User: How does this minibinder sit on its target, the ligand-binding SH3 protein from an Acidobacteriota bacterium?

Target: MQTPHRKVRIKLEHRIEYPDPIRVEAGERVNVGREDADSPGWKWCKAADGREGWVPVELLSGEGAEATVLQDYSARELEVRPGEEVIVEEARHDWLLVRNGEGKRGWIPAWNTEPL

Starting design: MIILEYEKDGMTAIAEKKGKNIIWKVRKSKASPTKHRAYKRVLKVFREELGIPAEDLDIIGATDDENNFYFTFLPLKPFQ

Modelled complex:
Amino acid sequence: MQTPHRKVRIKLEHRIEYPDPIRVEAGERVNVGREDADSPGWKWCKAADGREGWVPVELLSGEGAEATVLQDYSARELEVRPGEEVIVEEARHDWLLVRNGEGKRGWIPAWNTEPL
Amino acid sequence: MIILEYEKDGMTAIAEKKGKNIIWKVRKSKASPTKHRAYKRVLKVFREELGIPAEDLDIIGATDDENNFYFTFLPLKPFQ
């Protein structure tokens, strides 16, 4: 049985701001750094391969300088332009993980979107 | 007309009322290195300095040039 995913329309352009961010698999250990007070729910992490990026705090097991990642996760963003319709696969802390018509996936800020 | 000149916590910005809209010009900096970070800082300043909560604002434009981010907001209630 398939559950329809929610679709949204892009209201405002998003360009990729972090071109090669962290990507990790479940069970991987990461160094956990700062949380930005202006963007709660995200922590800056560094993987063993040296890639860094923002990771949702609920995907990190532990409360110290290191954590285990609880599920596969990529911080990759998606470039979108006004008028595009995208499928929302996840929503976390004011960001949406979306899939476009070409099948590409990535994060965009929720404020760039509007309901259909 | 300029309604706020803001320089605090590493953020430099000007808010200007043009018609019904409020237009922000935010200098690119380490405190505001991306459009999203600058947007979140602007919302905080709206709330703290102008008394306007985020739910009373509609963002209708967001662009940038070499040195600044620009945001255009439409207040959803009469601005006072």

Model: The structures and binding effects here are a model's predictions, presumably reasonable guesses, and none is measured. The binder's first helix lays His36 and Tyr39 against target Trp111, while Arg37, Lys40, Arg41 and Lys44 pair with an acidic patch of target Asp36, Asp38 and Asp94. The binder's fourth strand adds contacts with target Lys11, Leu12, Arg15 and Trp111.

User: What does p.Phe46Met/p.Phe69Tyr do to the binder?

Model: Neither Phe46 in the helix nor Phe69 in the fifth strand steadily touches the target. Affinity is expected to stay about the same, so the parent is kept. The replacements make no lasting contacts either.

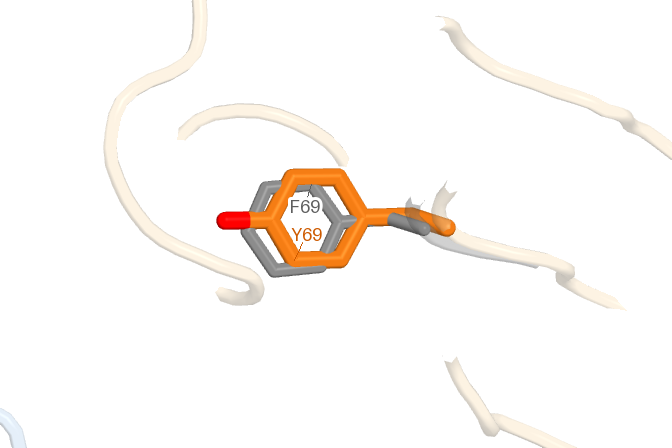
The site of p.Phe69Tyr, with the old side chain gray and the new orange; target residues, blue in these close-ups, are too distant to appear. In every panel, a dashed line is a polar contact in that particular model; a bond that most other predictions lack is treated as absent in the text.

User: And p.Thr34Ile/p.His36Leu/p.Arg41Glu/p.Ala62Gln?

Model: Thr34 rests on target Glu17 and Tyr18, His36 hydrogen-bonds to Trp95 and Trp111, Arg41 pairs with Asp38, and Ala62 touches Trp111. This variant is expected to be a much weaker binder, with no reliable placement. Leucine cannot make histidine's hydrogen bonds, and glutamate may repel the acidic patch, though neither effect is isolated.

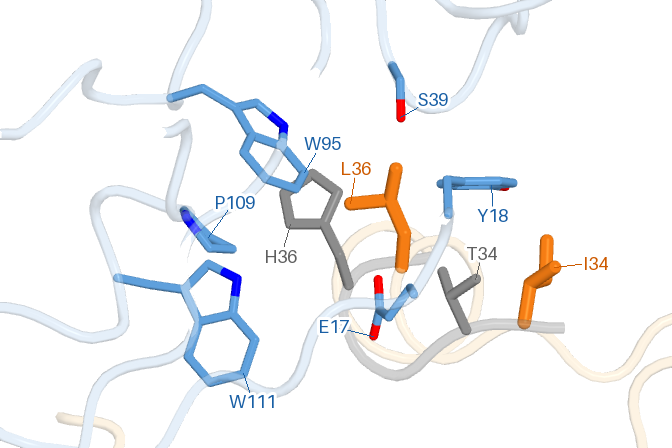
Mutations p.His36Leu/p.Thr34Ile laid onto the parent's pose, near target Glu17, Tyr18, Trp95 and Trp111.

User: What about p.Arg37Lys/p.Tyr39Ser/p.Arg41Leu/p.Asp64Glu?

Model: The arginines pair with target Asp36 and Asp38, Tyr39 lies against Trp111, and Asp64 pairs with Arg15. The set is expected to reduce affinity sharply and leaves the docking uncertain. Two swaps preserve charge, so the lost ring at 39 and charge at 41 are likelier causes.

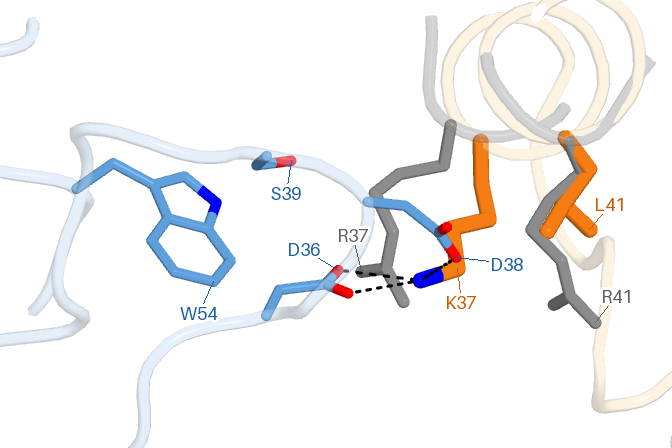
Mutations p.Arg37Lys/p.Arg41Leu beside target Asp36, Asp38 and Trp54.

User: How does p.Phe69Tyr fare alone?

Model: Phe69 has no regular partner on the target, and affinity is expected to be essentially unchanged. The added hydroxyl finds no partner either. The starting design remains the parent.

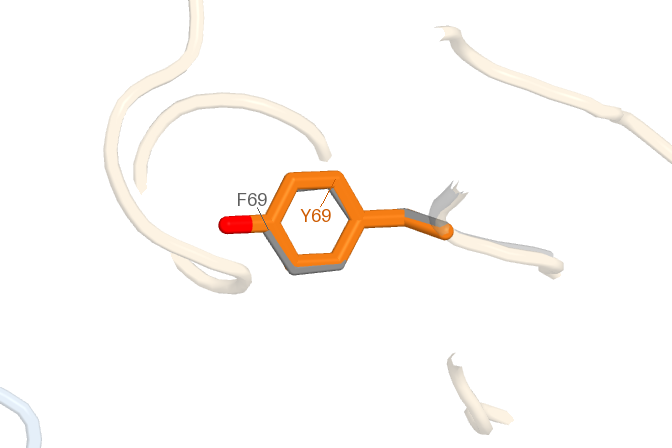
Mutation p.Phe69Tyr, with no target residue near enough to draw.

User: What happens with p.Arg37Ile?

Model: Arg37 forms a salt bridge with target Asp36. The variant is expected to be a stronger binder and becomes the parent. Ile37 only grazes Asp36 and Trp54, but binder Arg41 now pairs with Asp36, and Lys40 settles against Asp38. The arginine at 37 may be dispensable because a neighbor can take over its salt bridge.

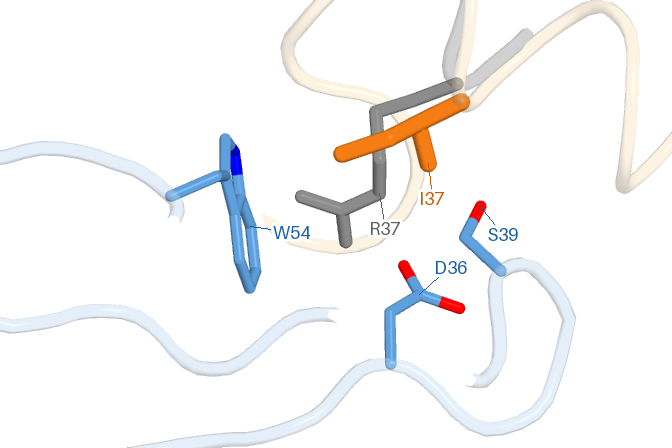
Mutation p.Arg37Ile near target Asp36, Ser39 and Trp54.

User: And p.Ser32Tyr?

Model: Ser32, in the loop before the helix, has no stable target contact. The mutation is expected to reduce affinity greatly and is dropped. Tyr32 finds no partner, although binder Ile37, Lys40 and Arg41 gain packing against the acidic patch. These contacts do not explain the loss.

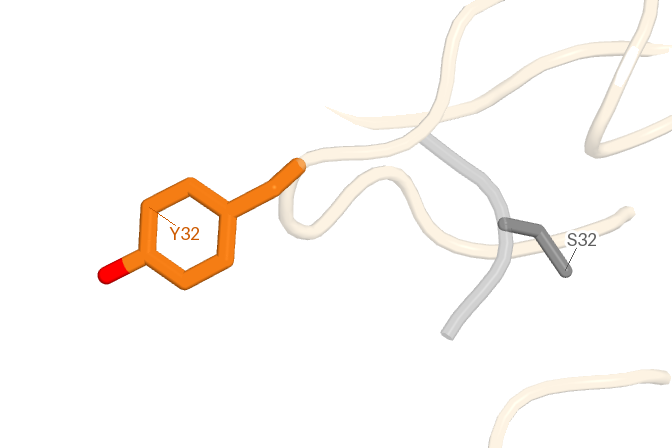
Mutation p.Ser32Tyr, with the parent laid onto the new pose and no target residue within drawing range.

User: What follows from p.Lys35Ile/p.Lys40Gln?

Model: Lys35 leans on target Trp111, close to the like-charged Arg15, while Lys40 touches Asp38 and pairs with Asp94. A far weaker binder is expected, and no dependable pose emerges. Losing the Asp94 salt bridge may outweigh any relief of repulsion, but either mutation could be responsible.

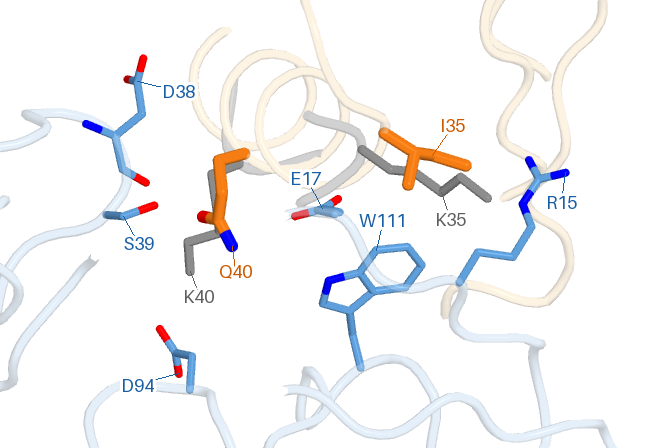
Mutations p.Lys35Ile/p.Lys40Gln among target Arg15, Asp38, Asp94 and Trp111.

User: How about p.Ile37Arg/p.Tyr39Lys/p.Ile59Leu/p.Ile60Leu?

Model: Ile37 skims target Asp36 and Trp54, and Tyr39 contacts Trp111. Ile59 makes a backbone hydrogen bond to Lys11 and nestles against Leu12 and Trp111, while Ile60 just brushes Lys11 and Leu12. Together these mutations are expected to reduce affinity heavily, leaving the binder's position unresolved. Undoing Ile37 and disturbing the packing around Trp111 could both contribute.

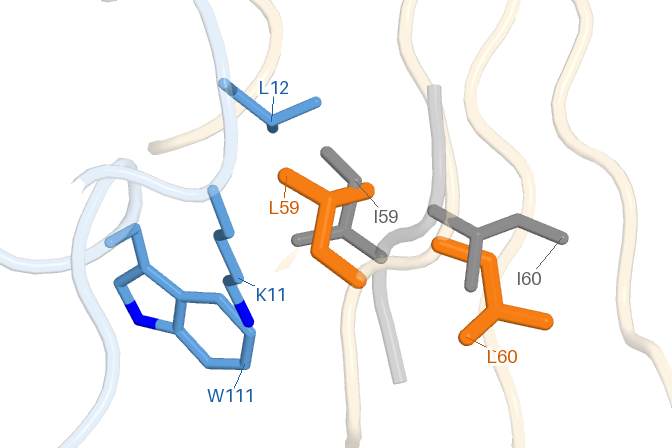
Mutations p.Ile59Leu/p.Ile60Leu beside target Lys11, Leu12 and Trp111.

User: And p.Tyr39Phe/p.Ala62Met?

Model: Both original residues sit against target Trp111. The pair is expected to give a much weaker binder, without a trustworthy pose. Phenylalanine keeps the ring, so the missing hydroxyl may matter, or methionine may crowd a space suited to alanine.

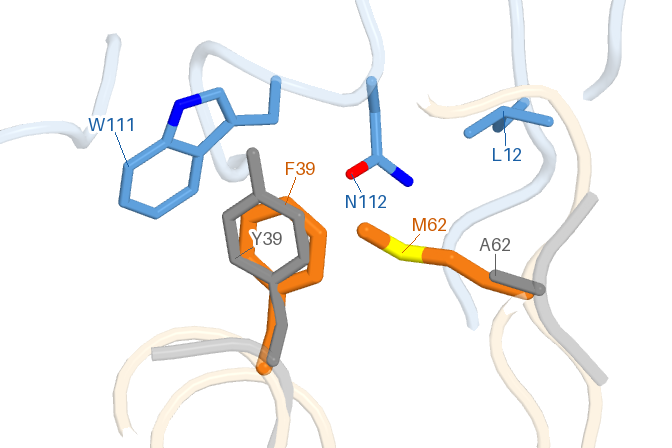
Mutations p.Ala62Met/p.Tyr39Phe near target Leu12, Trp111 and Asn112.

User: What does p.Tyr39Ala do?

Model: It removes a ring that rests on target Trp111. This alone is expected to reduce affinity steeply, and the binder has no settled placement. A methyl group probably cannot cover the tryptophan's broad face.

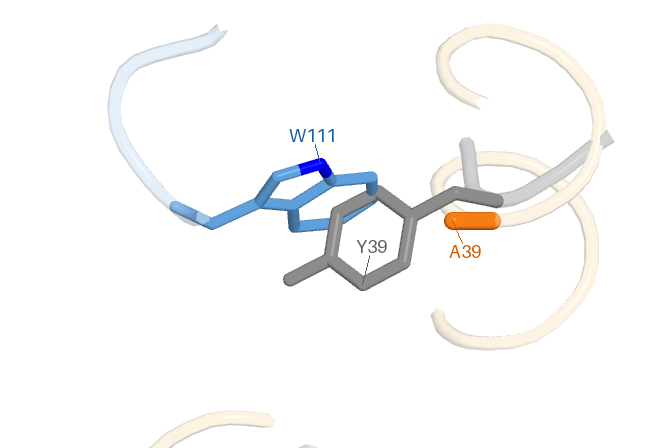
Mutation p.Tyr39Ala beside target Trp111.

User: And p.Arg41Leu by itself?

Model: In this parent, Arg41 bridges both target Asp36 and Asp38. The variant is expected to be a far weaker binder. Leu41 scarcely reaches Asp38, and binder Thr34 loses its contact with Tyr18. An uncharged, greasy side chain apparently cannot stand in for arginine between two carboxylates.

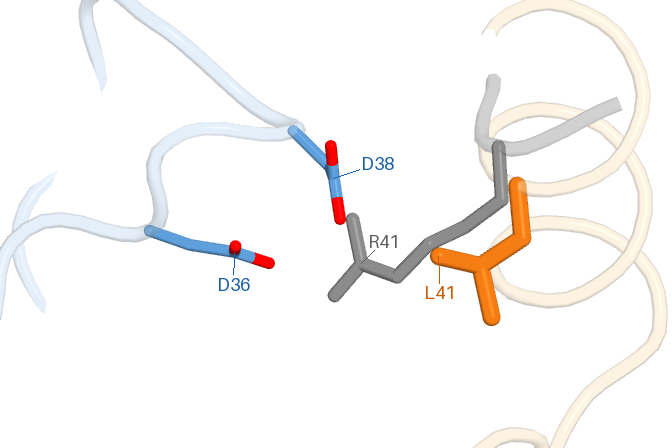
Mutation p.Arg41Leu facing target Asp36 and Asp38.

User: What about p.Tyr39Leu?

Model: Here a bulky aliphatic side chain replaces the ring on target Trp111. The mutation is expected to reduce affinity severely, and the docking is unreliable. Hydrophobicity alone seems insufficient.

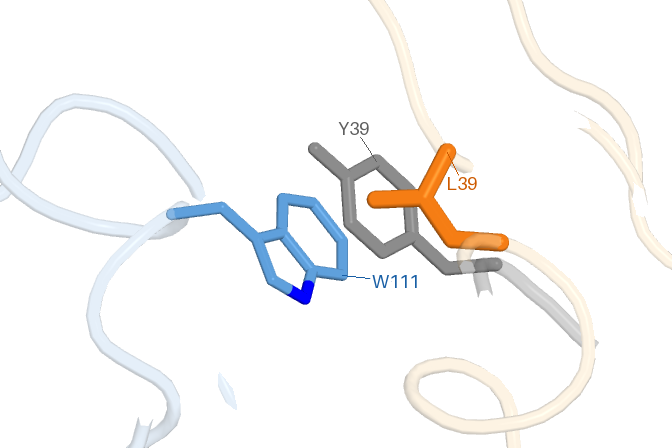
Mutation p.Tyr39Leu next to target Trp111.

User: And p.Tyr39Ile?

Model: This trades the same Trp111 contact for a beta-branched side chain. A much weaker binder is expected, again with no convincing pose. Alanine, leucine and isoleucine all lack tyrosine's reach, flat ring and hydroxyl, any of which could matter. The p.Arg37Ile design remains the parent.

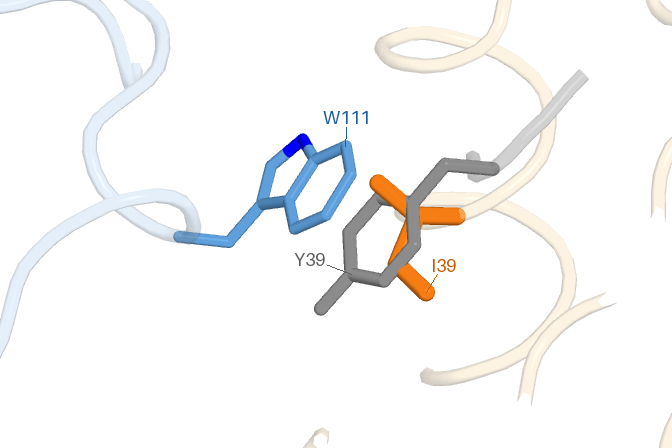
Mutation p.Tyr39Ile alongside target Trp111.

User: What comes of p.Ala31Pro/p.Ser32Tyr/p.Pro33Gly/p.Phe69Tyr?

Model: None of the three loop residues, nor Phe69, holds a steady target contact. The combination is expected to enhance affinity and becomes the parent. Pro31 and Gly33 form backbone hydrogen bonds with target Tyr18, Tyr32 lies against Arg34 and Trp44, and Tyr69 hydrogen-bonds to Glu17. Binder Lys35 gains a bond to His14, and Ile37 now packs against Asp36 and Trp54. Three contacts disappear: binder Thr34 with Glu17, Lys40 with Asp38, and the His36 hydrogen bond to Trp95.

Alone, Tyr32 is predicted to be harmful and Tyr69 neutral, so context matters. Moving the rigid proline and adding a flexible glycine may reshape the loop so that Tyr32 reaches the target.

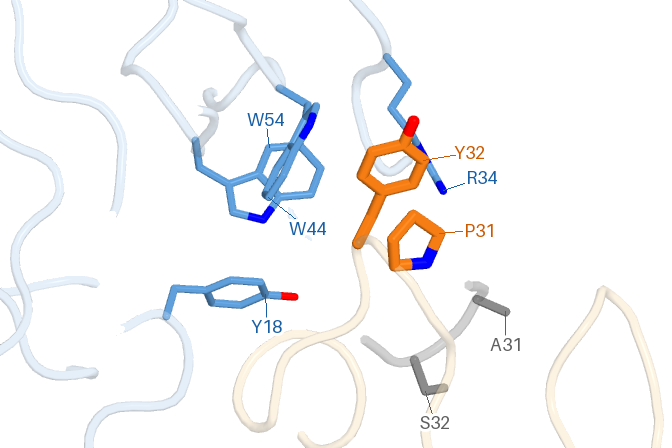
Mutations p.Ser32Tyr/p.Ala31Pro, with the parent laid onto the new pose, near target Tyr18, Arg34, Trp44 and Trp54.

User: How does p.Lys35Arg/p.Ile37Val/p.Arg41His/p.Phe71Ile compare?

Model: Lys35 bonds with target His14 and Glu17 and, like Phe71, touches Trp111. Ile37 rests on Asp36 and Trp54, and Arg41 bridges Asp36 and Asp38. The variant is expected to be a far weaker binder, with no clear docking, so the parent stays. Short, mostly neutral histidine probably cannot keep Arg41's salt bridges, though the other mutations may contribute.

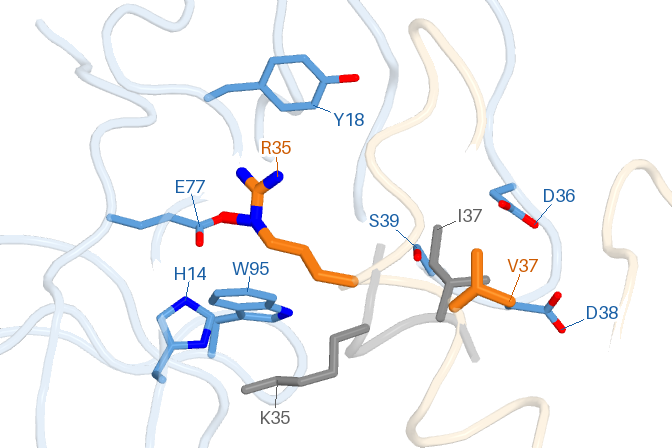
Mutations p.Lys35Arg/p.Ile37Val near target His14, Tyr18, Asp36 and Trp95.

User: And p.Arg47Lys/p.Asp64Ala?

Model: Helix residue Arg47 has no consistent target contact, while Asp64 pairs with target Arg15. These mutations are expected to enhance affinity and are kept. Neither new residue steadily touches the target, but binder Lys35 gains a hydrogen bond to Asn112, and Lys40 regains Asp38. Removing Asp64 might free nearby side chains to settle better, though the contacts do not show which mutation helps.

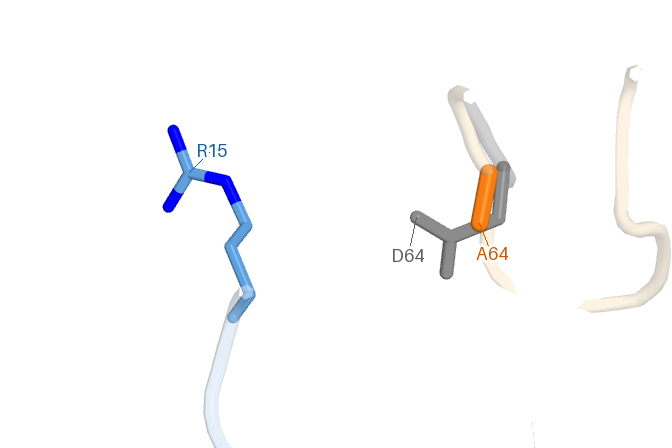
Mutation p.Asp64Ala near target Arg15.

User: Which design comes out best overall?

Model: That variant, which carries p.Ala31Pro/p.Ser32Tyr/p.Pro33Gly/p.Arg37Ile/p.Arg47Lys/p.Asp64Ala/p.Phe69Tyr. It is expected to be a much stronger binder than the starting design, and its interface is modelled with confidence.

Final design: MIILEYEKDGMTAIAEKKGKNIIWKVRKSKPYGTKHIAYKRVLKVFKEELGIPAEDLDIIGATADENNYYFTFLPLKPFQ

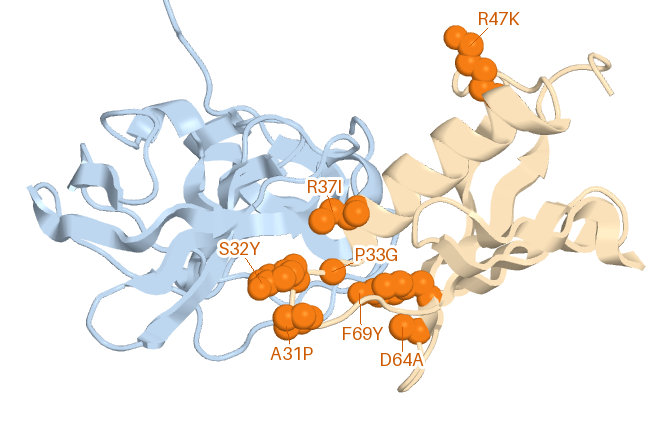
The final complex, with the target pale blue, the binder pale orange and side chains differing from the start as orange spheres.

User: What does this target want from a binder?

Model: The predictions favor surrounding target Trp111 with binder Lys35, His36, Tyr39, Ile59, Ala62 and Phe71. Tyrosine at 39 has the clearest support, while the others are only changed in combinations. The acidic patch suits positive side chains at binder positions 40, 41 and 44, especially Arg41, with isoleucine at 37 beside target Trp54. The Pro31, Tyr32 and Gly33 loop works as a unit against target Tyr18, Arg34 and Trp44, accompanied by Tyr69 at target Glu17.

The predictions argue against aliphatic residues at 39, removing the charge at 41, and adding Tyr32 alone. Salt bridges are not all worth keeping: designs that give up those of binder Arg37 and Asp64 are expected to be stronger binders.